# Designing a minibinder for a But2 C-terminal domain

How does a small protein grip a β-sheet surface covered largely in polar side chains? Serines, glutamines and histidines are comfortable in water, so a binder must compensate for the water it displaces. That is the problem at this site on the ubiquitin 3 binding protein But2 C-terminal domain-containing protein from Xylariomycetidae.

Target sequence: MHFTLLLPFLAPALLANPLPSSQERNGNQEPDSSGGPASMPHISSVSYSGTGCPSSAPGVVRSGGFAEPAFRLGEFEARVPDGAQTEHCQVHVQAAGASPGWQLGLESVTVRGHVVLDPGAAVDYYVTSFFSQDADRTVTIKGTIPNDGDGRLDRDVASTTRIPGSNIVWGPCTREGSGGDVGLLNVNFRVALQTGGGDKYAYFGRGGVDNALPAESWTYAWRRC

Starting minibinder, 91 residues: MEEAIIVISVFLGKESEELLKKSAEKIKKMSSKLKKIKENNPDVLSYKEVSADPKVYYVFIIKDPNSKAVEQAKSTAKELKADVVVHVVKK

A model of the two together, with the target as the first chain:
Amino acid sequence: MHFTLLLPFLAPALLANPLPSSQERNGNQEPDSSGGPASMPHISSVSYSGTGCPSSAPGVVRSGGFAEPAFRLGEFEARVPDGAQTEHCQVHVQAAGASPGWQLGLESVTVRGHVVLDPGAAVDYYVTSFFSQDADRTVTIKGTIPNDGDGRLDRDVASTTRIPGSNIVWGPCTREGSGGDVGLLNVNFRVALQTGGGDKYAYFGRGGVDNALPAESWTYAWRRC
Amino acid sequence: MEEAIIVISVFLGKESEELLKKSAEKIKKMSSKLKKIKENNPDVLSYKEVSADPKVYYVFIIKDPNSKAVEQAKSTAKELKADVVVHVVKK
Repeated sequence: MHFTLLLPFLAPALLANPLPSSQERNGNQEPDSSGGPASMPHISSVSYSGTGCPSSAPGVVRSGGFAEPAFRLGEFEARVPDGAQTEHCQVHVQAAGASPGWQLGLESVTVRGHVVLDPGAAVDYYVTSFFSQDADRTVTIKGTIPNDGDGRLDRDVASTTRIPGSNIVWGPCTREGSGGDVGLLNVNFRVALQTGGGDKYAYFGRGGVDNALPAESWTYAWRRC
Repeated sequence: MEEAIIVISVFLGKESEELLKKSAEKIKKMSSKLKKIKENNPDVLSYKEVSADPKVYYVFIIKDPNSKAVEQAKSTAKELKADVVVHVVKK
């Protein structure tokens, strides 16, 4: 008597990532799809800190307005051997003039730079954001630019890392009484060179045919209070 | 009507034993000194110490930009060679 039992467990292809969000949280965690306040804020101050943009001499060239800020980082370099394995720059942004009843959050960062990587080396990068008015709430996201090939990688790169909507940290509610202030946003960009402990070369910084500075540019999300 | 917000940060250097030791000593000393500023100054509306890899952040909100607490926090950060940024915000 031959009995064949075929009980294949079906593994469903799940494309949605179940985020660890709480439904009892204060207010809505997700961005508002309506696109934000009727009057958008303007940058009222920008400052810098970190070895990649020292506060006394940052070497940063800023472009864009509030909605599309970009920062070219003239003092930002990481190199192994014979240099710094990590580098970091924090940008501090104040903005005001937003219509009342909204909260700002950092949605994504696009990182640009020149990389030189021996095979098996990589550049890890980290973006941390928080508002000074609620500094207990932070988010950090990571990206990686690997050399998975057999030869030295030597090229310009651009990499965009998005903060999942449920993980966005939100600023204070904009109010008429505060002049539509969105809070003091702090965004730290850090690179770390990974060589696996060998005598590999790794570099992130200025370079390429135009000798361009490394740069970061941001996008935002909004939610209603 | 104006408040000062002070962000002090110390990088936690994990890439070597020497950097880790130096940064951990700085973090401990900074925490001790900044907590005393909060304790001794009623103008300090909020003080928070937050770890967010790769940094420790020390964030003050101070009722008056001209408060002695502002200068004490800046001076402490300078003494310990930490990054410091001061912003003035309308209330």

All structures and binding outcomes here are computed predictions, not assay results. Each variant adds a mutation to the template, meaning the best design so far. Residues belong to the binder unless identified as the target's.

## 1. H87Y

Could H87Y weaken the interaction with the target?

Prediction: Yes, it likely weakens it. On the binder's fourth strand, H87 hydrogen-bonds to target S45 and S47 and rests against target L184. Tyrosine adds packing with target H92 and Q94 but gives up the bond to S45. Its longer ring probably fits these polar partners less well.

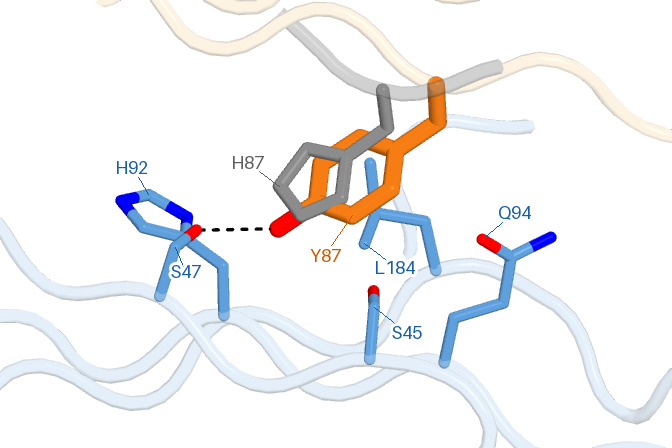
H87Y is shown with the old side chain in gray, the new in orange, and target S45, S47, H92, Q94 and L184 in blue. Only one of the repeated predictions is pictured each time, with dashes for its possible hydrogen bonds; the text goes by what most predictions agree on, which may be fewer bonds.

## 2. K91E

Suppose you need a binder at least as good as the template. Does K91E clear that bar?

Prediction: No, it falls short. The terminal lysine only grazes target G177, and glutamate merely brushes target R175 and G177. Nearby, H87 loses its hydrogen bond to target S45, which may outweigh any attraction to the arginine.

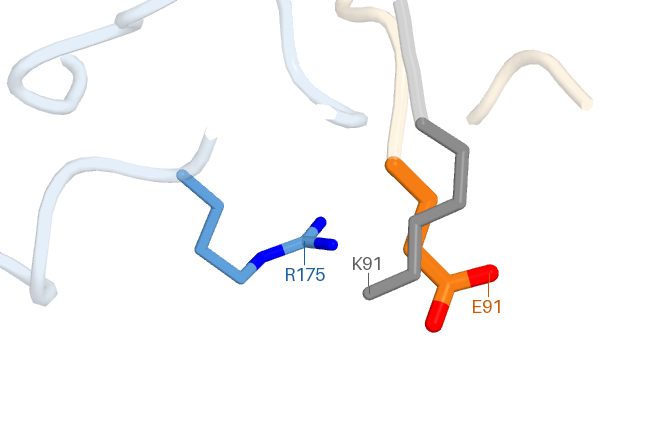
K91E is shown with target R175.

## 3. E15V

Might the E15V variant bind the target more poorly?

Prediction: Yes, poorer binding is expected. With either side chain, this loop position only skims target Q85 and T86, so the contacts do not explain the decline.

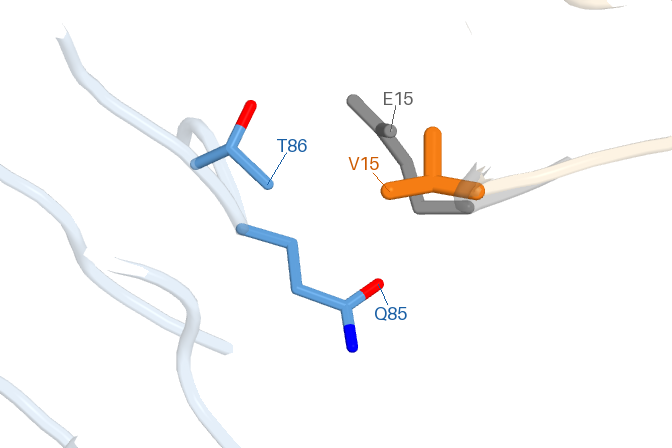
E15V appears alongside target Q85 and T86.

## 4. V89S

Does V89S weaken binding?

Prediction: No, it should strengthen it. On the fourth strand, valine hardly reaches target Q94 and D181. Serine's hydroxyl forms a hydrogen bond to that aspartate, a plausible source of the gain, while K48 settles against target A135. V89S joins the template.

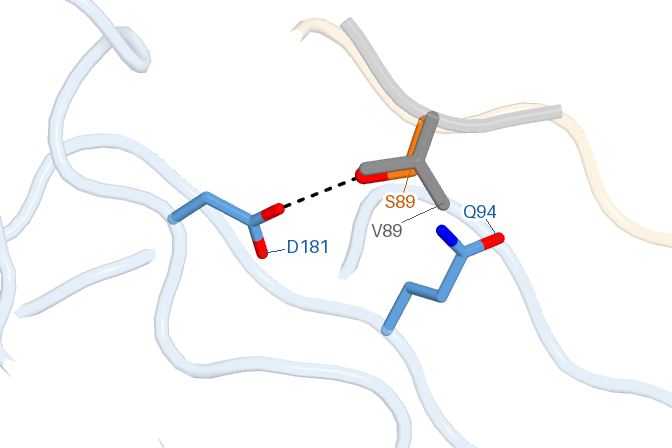
V89S is drawn with target Q94 and D181.

## 5. I5M

Could I5M loosen the binder's hold on the target?

Prediction: Unlikely; it should strengthen it greatly. Isoleucine on the first strand lies against target L184, and methionine reaches target Q94 as well. Elsewhere, F11 gains contact with target T86, V59 with target F130, and V85 with target S47, although S89 loses its bond to target D181. The longer, unbranched chain may let the surfaces seat more closely. I5M is carried forward.

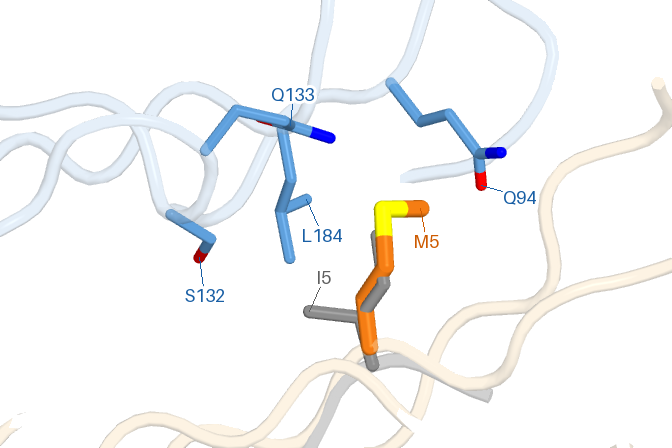
I5M is shown among target Q94, S132, Q133 and L184.

## 6. S9T

Is the S9T variant at least as good as the template?

Prediction: No, it falls short. Serine on the first strand scarcely meets target S49, whereas threonine hydrogen-bonds to target Q90. New bonds also link E15 to target T86 and K55 to target T128. However, K55 loses its bond to target H88, M5 its packing with target Q94, and F11 its packing with target T86. The extra methyl group may unsettle the surrounding fit.

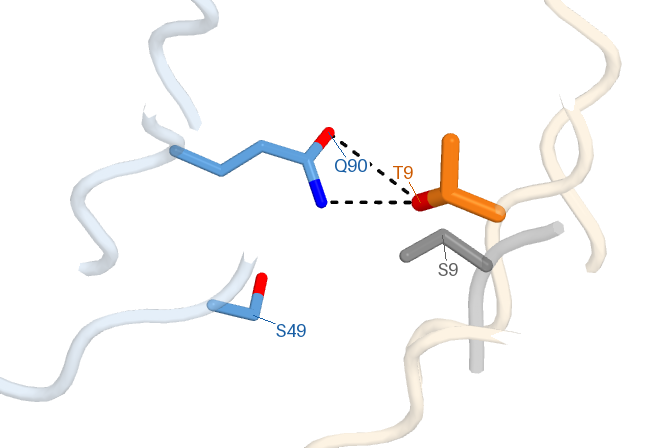
S9T appears with target S49 and Q90.

## 7. F11D

Might F11D be expected to bind more poorly?

Prediction: Yes, far poorer binding is expected. This first-strand phenylalanine lies against target T86, H88 and R190, while aspartate makes only glancing contact with the latter two. K55 also loses its bond to target Q90, and M5 and D83 lose packing. A complementary charge near arginine apparently cannot replace a broad aromatic surface.

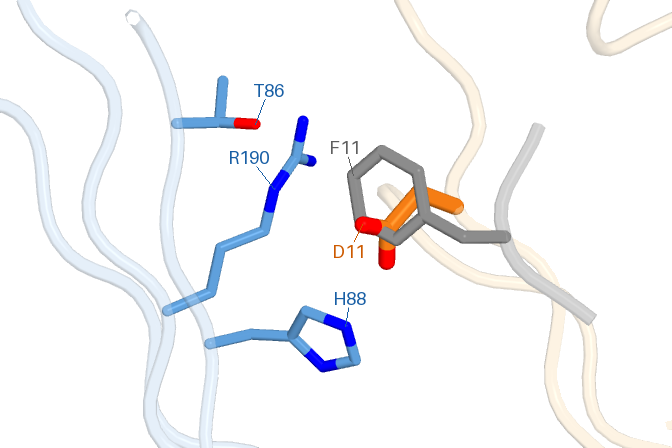
F11D is drawn with target T86, H88 and R190.

## 8. V84A

Does V84A weaken binding?

Prediction: Yes, it likely does. Valine on the fourth strand just brushes target S55, and alanine has no lasting target contact. So faint a contact explains little, though valine's greater preference for β-strands may matter.

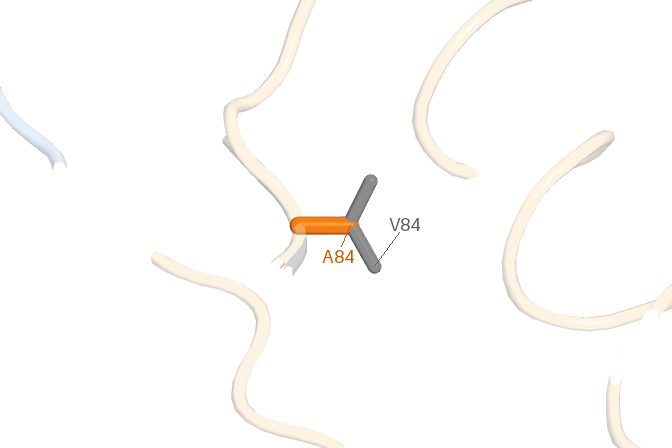
V84A is shown with no target residue close enough to draw.

## 9. K90R

Could K90R weaken the interaction?

Prediction: Unlikely; it should stay similar. Both side chains are positively charged, and from the fourth strand both only graze target S178. The template keeps K90.

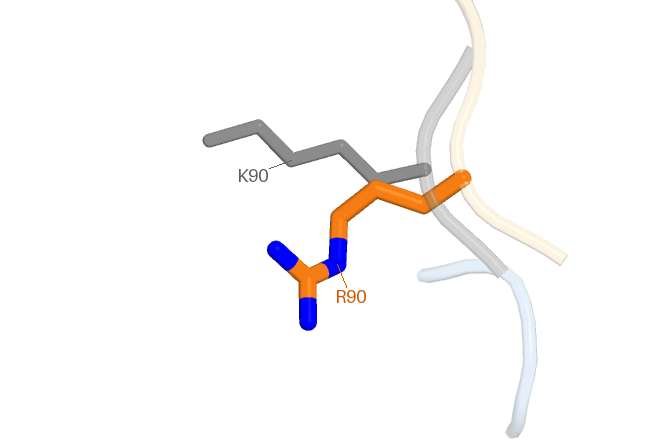
K90R appears with no target residue near enough to include.

## 10. H87S

You want to at least match the template. Does H87S manage that?

Prediction: No, it falls far short. H87 now hydrogen-bonds to target S47 and Q94 and nestles against target S45, V46, H92 and L184. Serine retains only faint contacts, and F11, K55 and V85 lose interactions too. A hydroxyl on so short a side chain seems unable to stand in for the polar ring.

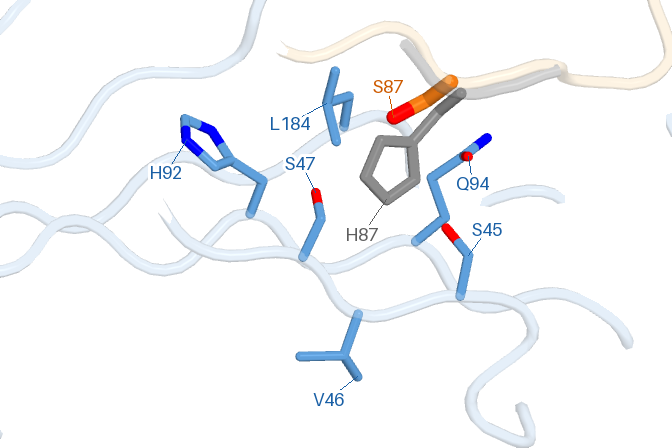
H87S is shown among target S45, V46, S47, H92, Q94 and L184.

## 11. K55F

Might the K55F variant bind more poorly?

Prediction: No; it should bind better. Lysine on the third strand hydrogen-bonds to target H88, Q90 and N188. Phenylalanine instead presses against target H88, N188 and R190, whose flat side-chain groups can suit an aromatic ring. Meanwhile, S9 bonds to target Q90 and Y57 to target N188, probably compensating for the lysine. K55F enters the template.

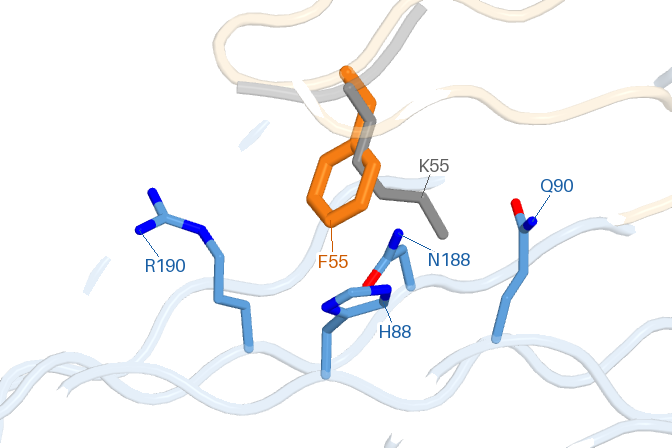
K55F is drawn with target H88, Q90, N188 and R190.

## 12. H87F

Does H87F weaken binding?

Prediction: Yes, a large loss is expected. Phenylalanine preserves much of the packing but cannot make histidine's hydrogen bonds to target S45, S47 and Q94. Together with tyrosine and serine, it suggests that this position needs both a compact ring and well-placed polar atoms.

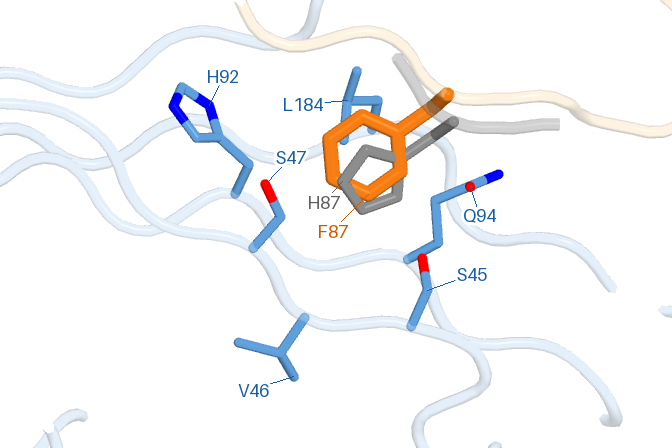
H87F appears among target S45, V46, S47, H92, Q94 and L184.

## 13. K14Q

Could K14Q impair the interaction?

Prediction: Unlikely; it should stay about the same. Neither side chain makes sustained target contact from this loop, and Y57 simply trades packing for a hydrogen bond with target Q90. K14 stays.

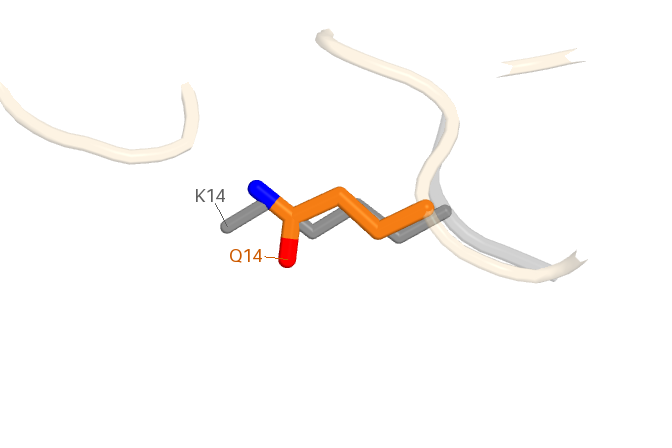
K14Q is shown with no target residue within drawing range.

## 14. E15P

With the template as the bar, does E15P measure up?

Prediction: Yes, it roughly matches it. Proline gives up glutamate's marginal contact with target T86, and Y57 no longer leans on target Q90. The contacts leave unclear why this loop tolerates proline better than valine. The template retains E15.

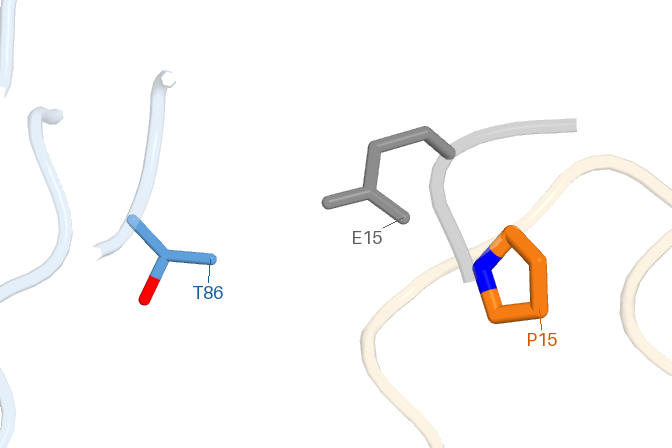
E15P is drawn with target T86.

## 15. D83L

Might D83L be expected to bind less well?

Prediction: Yes, much poorer binding is expected. On the fourth strand, aspartate sits against target S49 and hydrogen-bonds to the backbone of target G50. Leucine meets target S49, H88 and Q90, and the binder adopts a different pose. The backbone bond, which leucine's side chain cannot make, may help hold the binder in position.

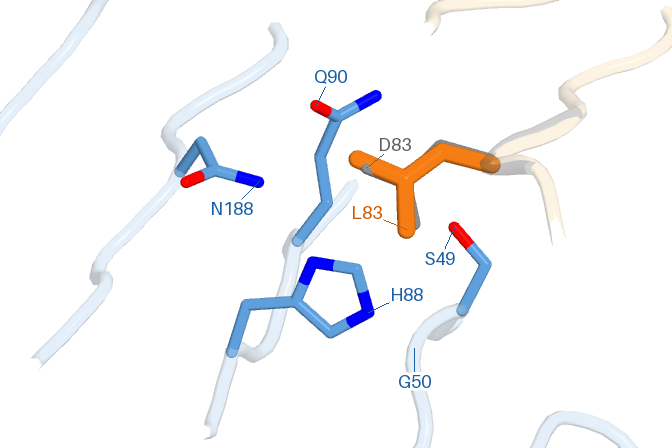
D83L is shown with target S49, G50, H88, Q90 and N188, with the old binder laid onto the new pose.

## 16. S89V

Does S89V, restoring the original valine, weaken binding?

Prediction: No, modelled binding looks unaffected. Both residues only skim target Q94 and D181. M5 gains contact with target Q133 and D83 bonds to the backbone of target S55, while V88 loses its backbone bond to target Q94. Serine's earlier advantage may have faded when its bond to target D181 disappeared. The template keeps S89.

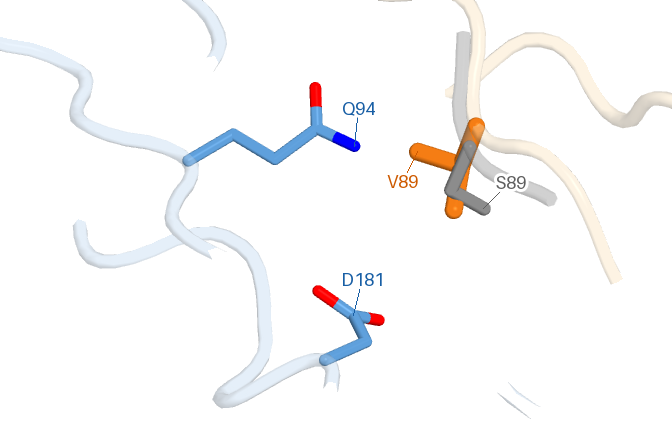
S89V appears with target Q94 and D181.

## What this target wants

The best design overall is variant 11, which carries I5M, K55F and V89S and is predicted to bind far better than the starting design.

Final sequence: MEEAMIVISVFLGKESEELLKKSAEKIKKMSSKLKKIKENNPDVLSYKEVSADPFVYYVFIIKDPNSKAVEQAKSTAKELKADVVVHVSKK

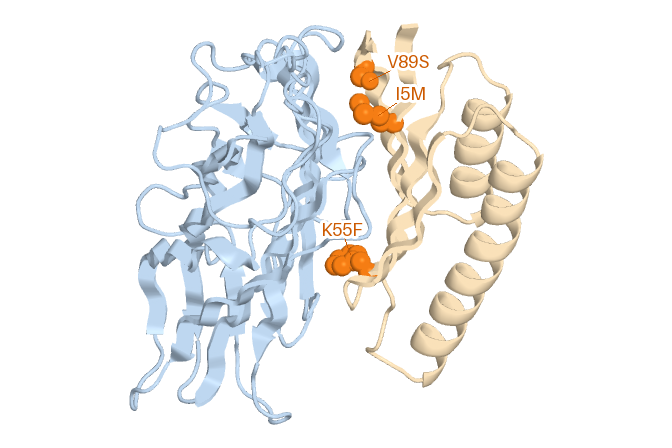
The final complex shows the target in pale blue and the binder in pale orange, with side chains that differ from the start as orange spheres.

The predictions favor a sheet that combines broad packing with precise polar anchors. For packing, they favor flexible methionine at position 5 against target L184, and aromatic rings at positions 11 and 55 around target H88 and R190. For anchors, they favor histidine at 87, bonding to target S45, S47 and Q94, and aspartate at 83, reaching the backbone of target G50.

Around these, S9 bonds to target Q90, Y57 and V59 cover target F130, V7 and V85 meet target H92, and K48 forms a salt bridge with target D136. Of these supporting positions, only 9 is varied, and there the smaller serine is preferred to threonine.

The predictions argue most strongly against shrinking H87 or making it nonpolar, exchanging F11 for a short acid, or making D83 hydrophobic. Positions 14, 89 and 90 look more forgiving, but E15V, V84A and K91E warn that a residue with little target contact is not always free to change.